A tryptophan, flanked by a leucine and a phenylalanine, marked the binding site on the target, a DUF2383 domain-containing protein from Verrucomicrobiaceae. The structures and all effects on binding described here were computed by prediction, and none was measured.

Target sequence: MNTETRNCVSACNKLLRGEISAIETYQQALEKFADSPHRATIDQILDDHRKSADALRKHIADMGGTADTESGLWGQFAKAVEGTAKLMGDGPAIAALKQGEEHGISEYKEAINDPGVMAEAKVMYRDTLIPRLQKHIAVLEALPT

Starting minibinder, 63 residues: QERGYTVAELHRALSEVQREFFAVMHRIDHSPTGEASDDDERALRSLKRRARRILRLLRRLAQ

Computed backbone of the complex, before any changes:
């Protein structure tokens, strides 16, 4: 695997860790919203993040790289704040999820501008993965609170 | 006269903690080694303490 491919695998793994973090976050959110009319929306967004993580894993594998399996620092932070979602009303909890989606878009946009990232990866980020995050923000904003 | 925190203020404070955590993660991920510096580790410990304090205050207000 040449240097160009190694750099792209590294960038893809940073994004994959972000998607794993989102999966963990939405799993916790699903517990809060288990008996809420919002449950179906939260579950759909979680499924989308699983699909995005799978797309990143497949691209890393196609490049001959090894996909990361853990979110790392996010897992440690999530444990420290785990009880917060239960104490929040629906509005603030949804706002926190939206803030996470906005962060994810920022990370993908940075990767698109990274000369070390292959053009095919940038196409996937721009045409498939960012639009999913934009959709998540829109559906979260539409939830009644 | 002493003013306590509102629920709204505590939620905003937690949003700020989350934003700062994302900034620290970004800095670590884009460092030459990909590893947290001593300053990064201190920042993460401080963010965890702030989050837990906010949680304790929110719990007290929920009584």
């Amino acid at each position: 695997m040449n240097t160009e491919t190694r750099n792209c695998v590294s960038a893809c793994n940073k994004l994959l860790r972000g998607e794993i973090s989102a999966i963990e976050t939405y799993q916790q959110a699903l517990e809060k919203f288990a008996d809420s009319p919002h449950r179906a929306t939260i579950d759909q967004i979680l499924d989308d993040h699983r699909k995005s993580a799978d797309a990143l894993r497949k691209h890393i594998a196609d490049m001959g790289g090894t996909a990361d399996t853990e979110s790392g620092l996010w897992g440690q932070f999530a444990k420290a704040v785990e009880g917060t979602a239960k104490l929040m009303g629906d509005g603030p909890a949804i706002a926190a999820l939206k803030q996470g989606e906005e962060h994810g878009i920022s990370e993908y946009k940075e990767a698109i501008n990274d000369p070390g990232v292959m053009a095919e990866a940038k196409v996937m980020y721009r045409d498939t993965l960012i639009p999913r995050l934009q959709k998540h923000i829109a559906v979260l904003e539409a939830l009644p609170t | 006269q002493e003013r306590g925190y509102t629920v709204a203020e505590l939620h905003r404070a937690l949003s700020e903690v989350q934003r700062e955590f994302f900034a620290v993660m970004h800095r670590i991920d884009h460092s030459p080694t990909g590893e947290a510096s001593d300053d990064d580790e201190r920042a993460l410990r401080s963010l965890k303490r702030r989050a837990r304090r906010i949680l304790r205050l929110l719990r007290r207000l929920a009584q």

In the starting design, F21, F22 and M25 of the binder's first helix surrounded this tryptophan, W74. Further along that helix, H26, D29 and H30 met the target's charged K14, R17, E107 and E110. The binder's second helix laid L44, K48, L55 and L58 along the target from L73 to L87. Each mutant was compared with the template, the best design at that point. Mutations always came in groups, so their individual effects could only be inferred.

The first mutant, V7K with V17L, was favored by the calculation and became the template. In the first helix, L17 rested on target F77 as the valine had, and its extra carbon may have improved the fit against the ring. K7 brushed target L87, whereas V7 had held no steady contact.

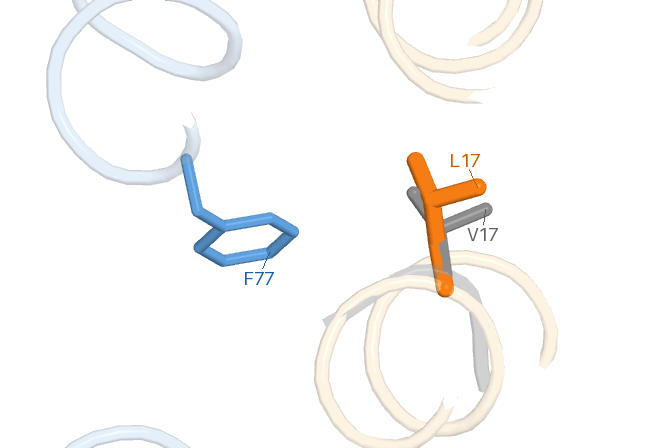
V17L beside target F77, with the old side chain in gray, the new one in orange and the target in blue. These views use one predicted model apiece and draw its polar contacts as dashes; the description keeps to bonds found in a majority of the models.

The calculation also favored H11I, D29E and L44V, and all three were carried forward. I11 offered target M88 and P92 a fully nonpolar partner, and V44 settled against target L73. E29 kept the aspartate's salt bridge to target R17 and hydrogen bonds to K14 and W74, although it lay near the like charge of target E107.

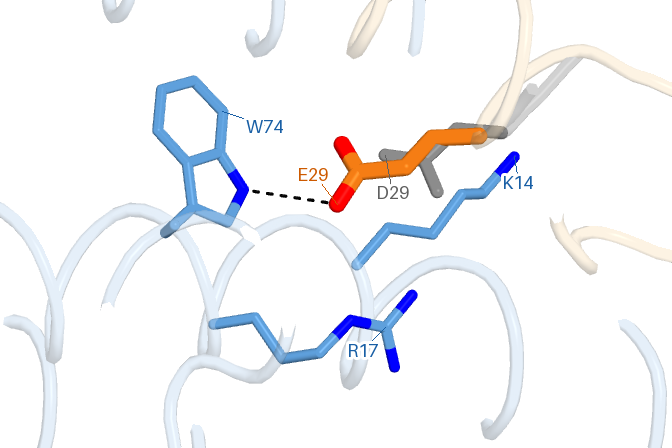
D29E with target K14, R17 and W74.

L17H with L55K was disfavored. H17 pressed a polar ring against target F77, which the leucine only grazed in this template. In the second helix, K55 stayed on target T84 and added hydrogen bonds to the backbone of A80 and E82. These bonds may not have repaid the cost of partly shielding two polar side chains from water.

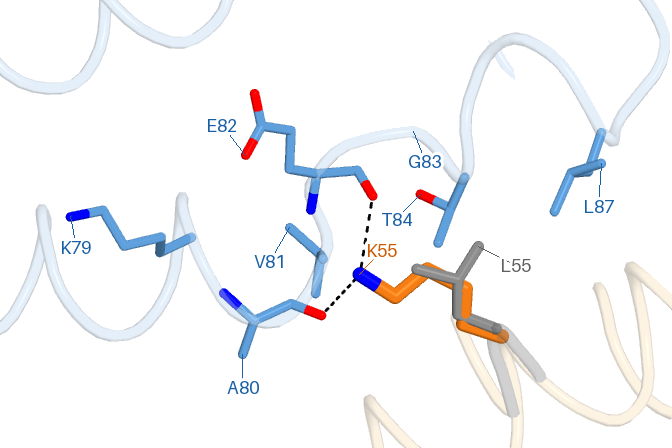
L55K with target A80, E82, T84 and their neighbors.

Pairing H30N with L55V was likewise disfavored. Binder H30 had hydrogen-bonded to target E107 and E110, and the shorter asparagine exchanged both bonds for one to target K14. V55 still lay on target T84, but had less nonpolar surface to offer than leucine.

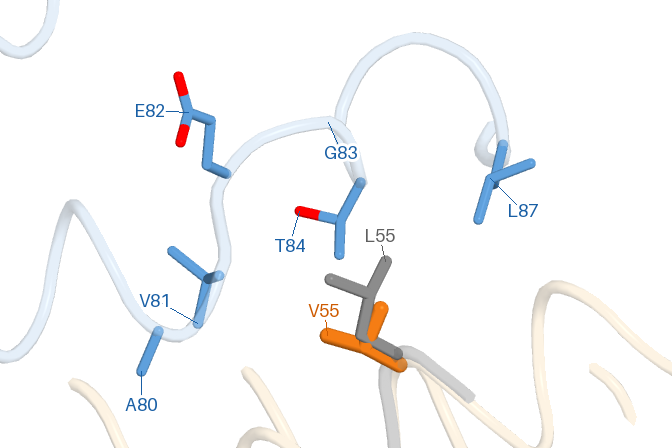
L55V with target A80, T84, L87 and nearby residues.

S15I with E29R was strongly disfavored by the calculation. R29 formed a salt bridge to target E107 but gave up the glutamate's links to K14, R17 and W74, plausibly because the two basic target residues repelled it. I15 lay against target P92, whereas the serine had lightly touched Q99.

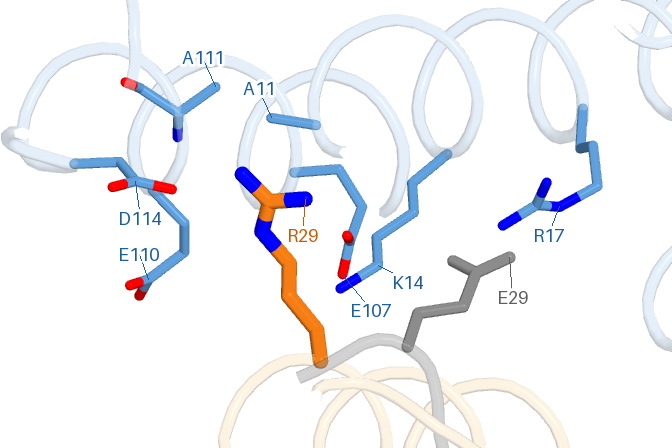
E29R among target K14, R17, E107, E110 and A111.

For F22A with K48G, the calculation was strongly unfavorable. Binder F22 had nestled among target W74, Q99, G100 and H103, and binder K48 had hydrogen-bonded to target Q76. The mutant could not be placed reliably, so its contacts were unknown. Alanine probably left the ring's space empty, and glycine may have loosened the second helix.

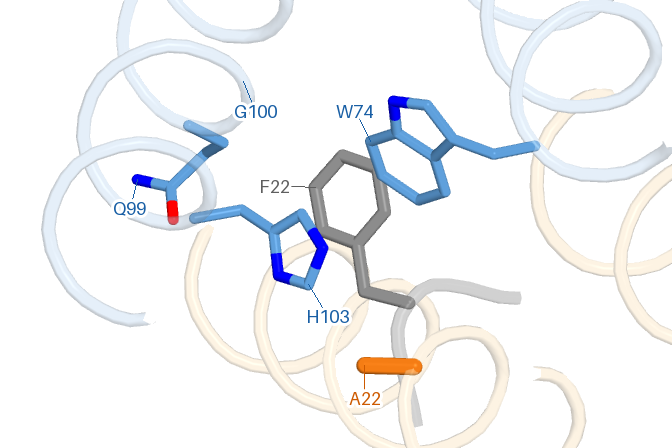
F22A with target W74, Q99, G100 and H103.

L58Y and R59F, near the end of the second helix, were strongly disfavored together. Y58 traded the leucine's contact with target L87 for packing and a backbone hydrogen bond at M88, while F59 leaned on L87, which the arginine had only skimmed. Far away, binder H30 lost its bond to target E107, suggesting that the two rings were accommodated by a shift of the whole binder.

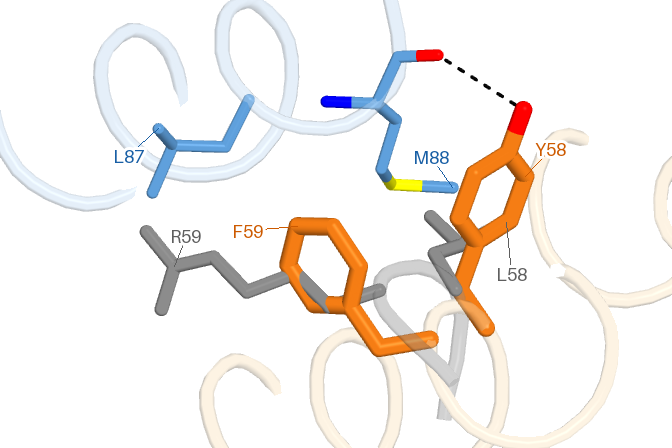
L58Y and R59F beside target L87 and M88, with the old binder laid onto the new pose.

The mutant carrying R52K and L55A was disfavored. K52 lost the arginine's faint contact with target A80, and A55 remained on target T84 with only a methyl group. In the first helix, Q18 and H30 lost hydrogen bonds to target Q99 and E107, respectively, perhaps because the binder sat differently.

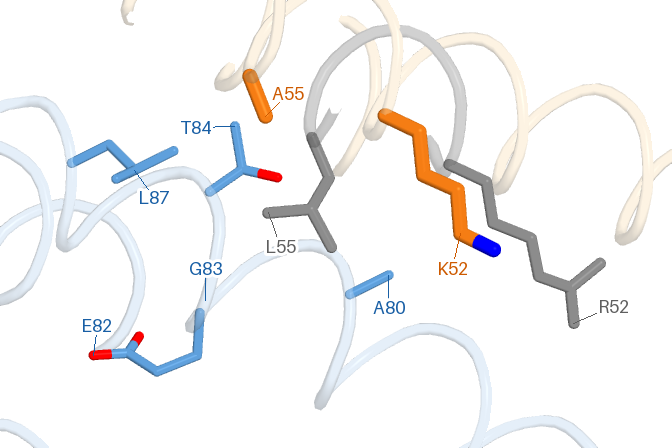
L55A and R52K near target A80, T84 and L87.

R19S, F22Y and H30N in combination were disfavored by the calculation. Y22 kept the phenylalanine's partners, and S19 hydrogen-bonded to target Q99, which the arginine had hardly reached. N30 again lacked the histidine's bonds to target E107 and E110, a plausible cause of the decline in both H30N mutants.

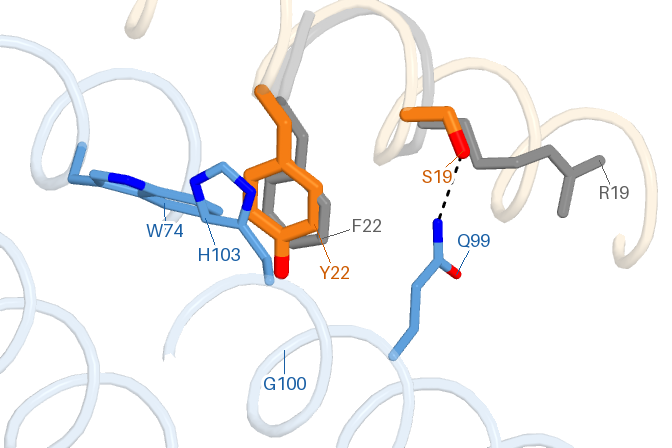
F22Y and R19S with target W74, Q99, G100 and H103.

E29K with A36W was strongly disfavored, and no dependable model of the complex emerged. Lysine reversed the charge that had paired with target R17, so repulsion was a likely cause, as with E29R. The bulky W36 may also have interfered, replacing a loop alanine that had just reached target L73.

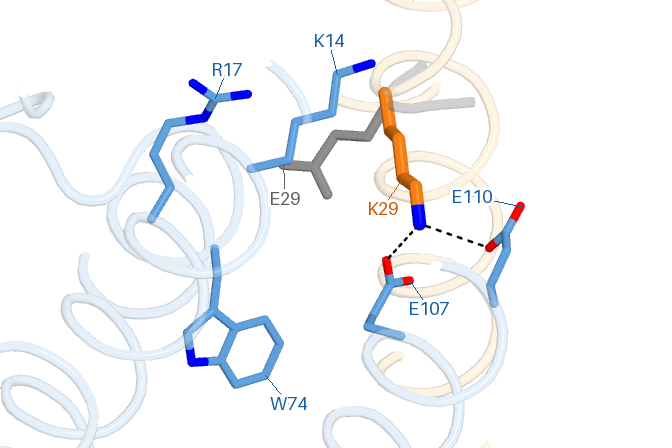
E29K with target K14, R17, W74, E107 and E110.

Combining F22I, H30R and R59I gave a strongly disfavored mutant whose position on the target was uncertain. The mutations removed the ring beside target W74, the histidine bonded to target E107 and E110, and an arginine with only marginal contacts. Branched isoleucine, though hydrophobic, may have been a poor substitute for the flat F22.

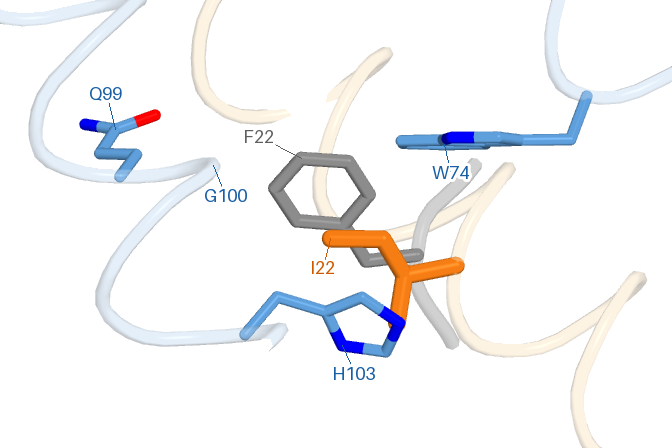
F22I with target W74, Q99, G100 and H103.

K48I with L55T was favored by the calculation and became the new template. T55 kept the contact with target T84 and added a hydrogen bond to the backbone of A80, a dual role suited to threonine's methyl and hydroxyl groups. I48 surrendered the lysine's bond to target Q76 and made only glancing contacts. Binder Q18 and A51 now packed against target F77, and binder R52 against A80, so the shorter side chains may have let the helices seat more closely.

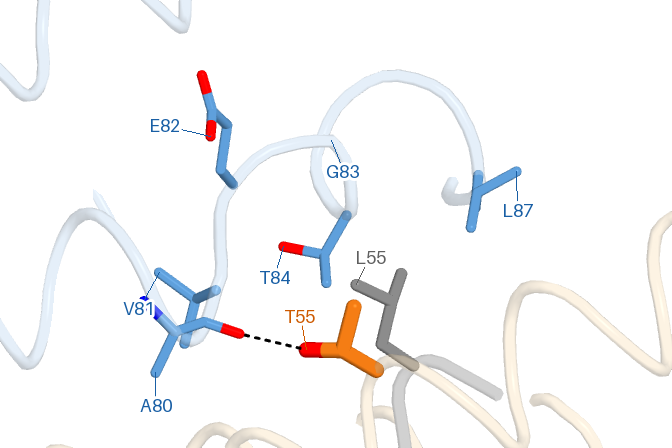
L55T with target A80, T84 and their neighbors.

Against this template, R19H with E29F was disfavored. F29 lay against target K14 and E107 and made a backbone hydrogen bond with K14, but could not replace the salt bridge to R17 or the bond to W74. H19 retained little of the arginine's contact with target Q99.

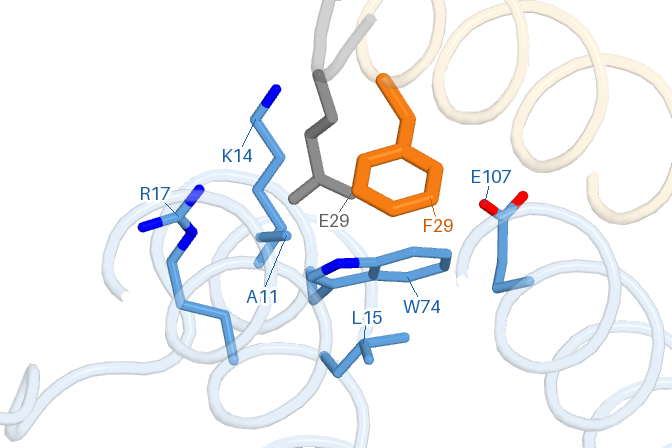
E29F among target K14, R17, W74 and E107.

H26Y with I48S was also disfavored. The longer Y26 hydrogen-bonded to target E110 instead of E107, while binder E29 lost its links to target R17 and W74, and binder H30 its bond to E107. S48 touched the target as lightly as isoleucine had, making the disturbed polar network the likelier explanation.

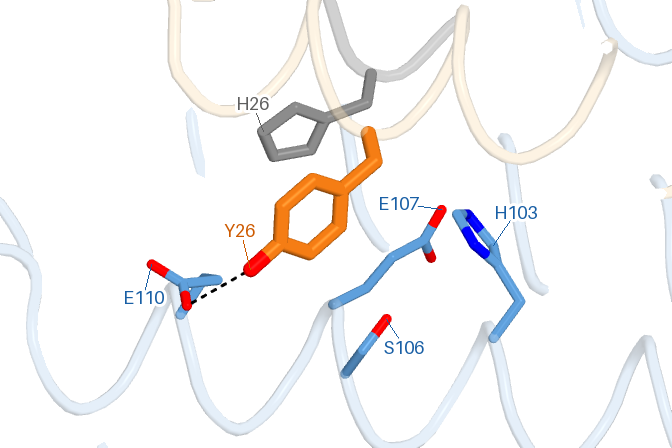
H26Y with target H103, S106, E107 and E110.

When F21Q accompanied T55Y, the calculation strongly disfavored the mutant. Q21 still met target W74 and F77, but presented a polar amide to rings that probably suited phenylalanine better. Y55 spread over target G83, T84 and L87 and lost the threonine's bond to the A80 backbone.

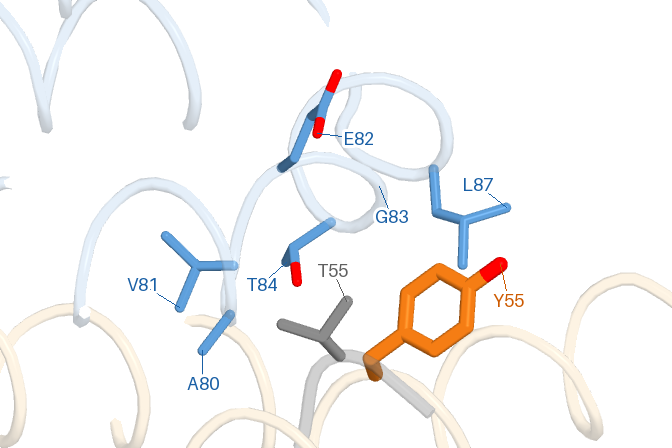
T55Y with target A80, G83, T84 and L87.

F22N with I48F was strongly disfavored. N22 reached target W74 and H103 but no longer Q99 or G100, and nearby binder Q18 lost its hydrogen bonds to target A96 and Q99. F48 packed more fully against target Q76 and F77 than isoleucine had, apparently without compensating.

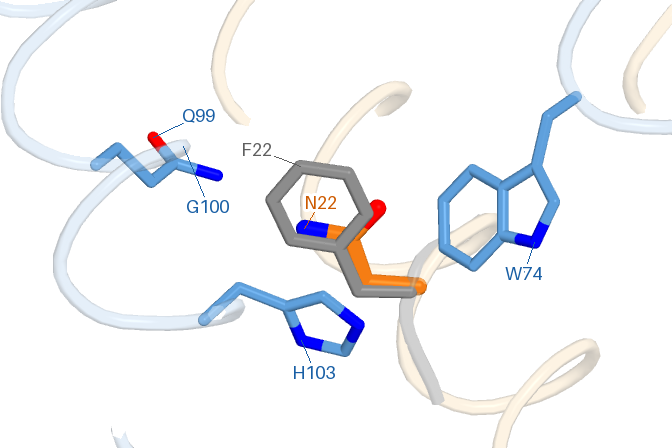
F22N with target W74, Q99, G100 and H103.

The best design overall carried V7K, H11I, V17L, D29E, L44V, K48I and L55T. The calculation strongly favored it over the starting design, and its interface was predicted with confidence.

Final sequence: QERGYTKAELIRALSELQREFFAVMHRIEHSPTGEASDDDERAVRSLIRRARRITRLLRRLAQ

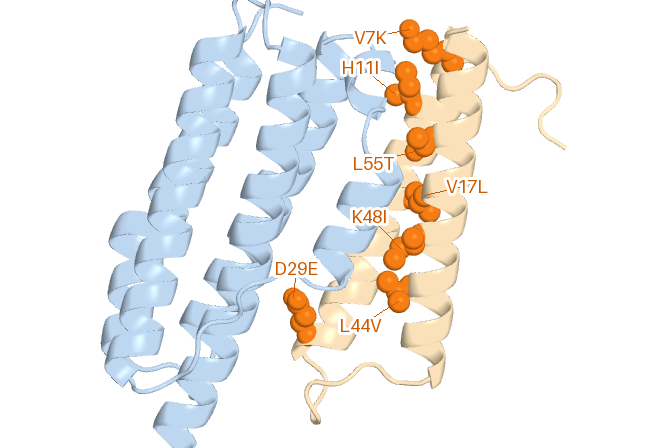
The final complex, with the target in pale blue, the binder in pale orange and side chains that differ from the start as orange spheres.

Taken together, the predictions favored a binder with phenylalanines at 21 and 22 around target W74, supported by M25, with nonpolar side chains at 11 and 17 facing target M88, P92 and F77, and with Q18 bonded to target A96 and Q99. At the charged end of the site, they favored an acidic residue at binder position 29 for target R17, and histidines at 26 and 30 for target E107. On the second helix, they preferred threonine at 55, against target A80 and T84, when paired with isoleucine at 48. The changes to avoid, judged from grouped mutations, were replacing either phenylalanine, placing a positive charge at 29, and adding aromatic bulk at 48, 55, 58 or 59, even where it created new contacts.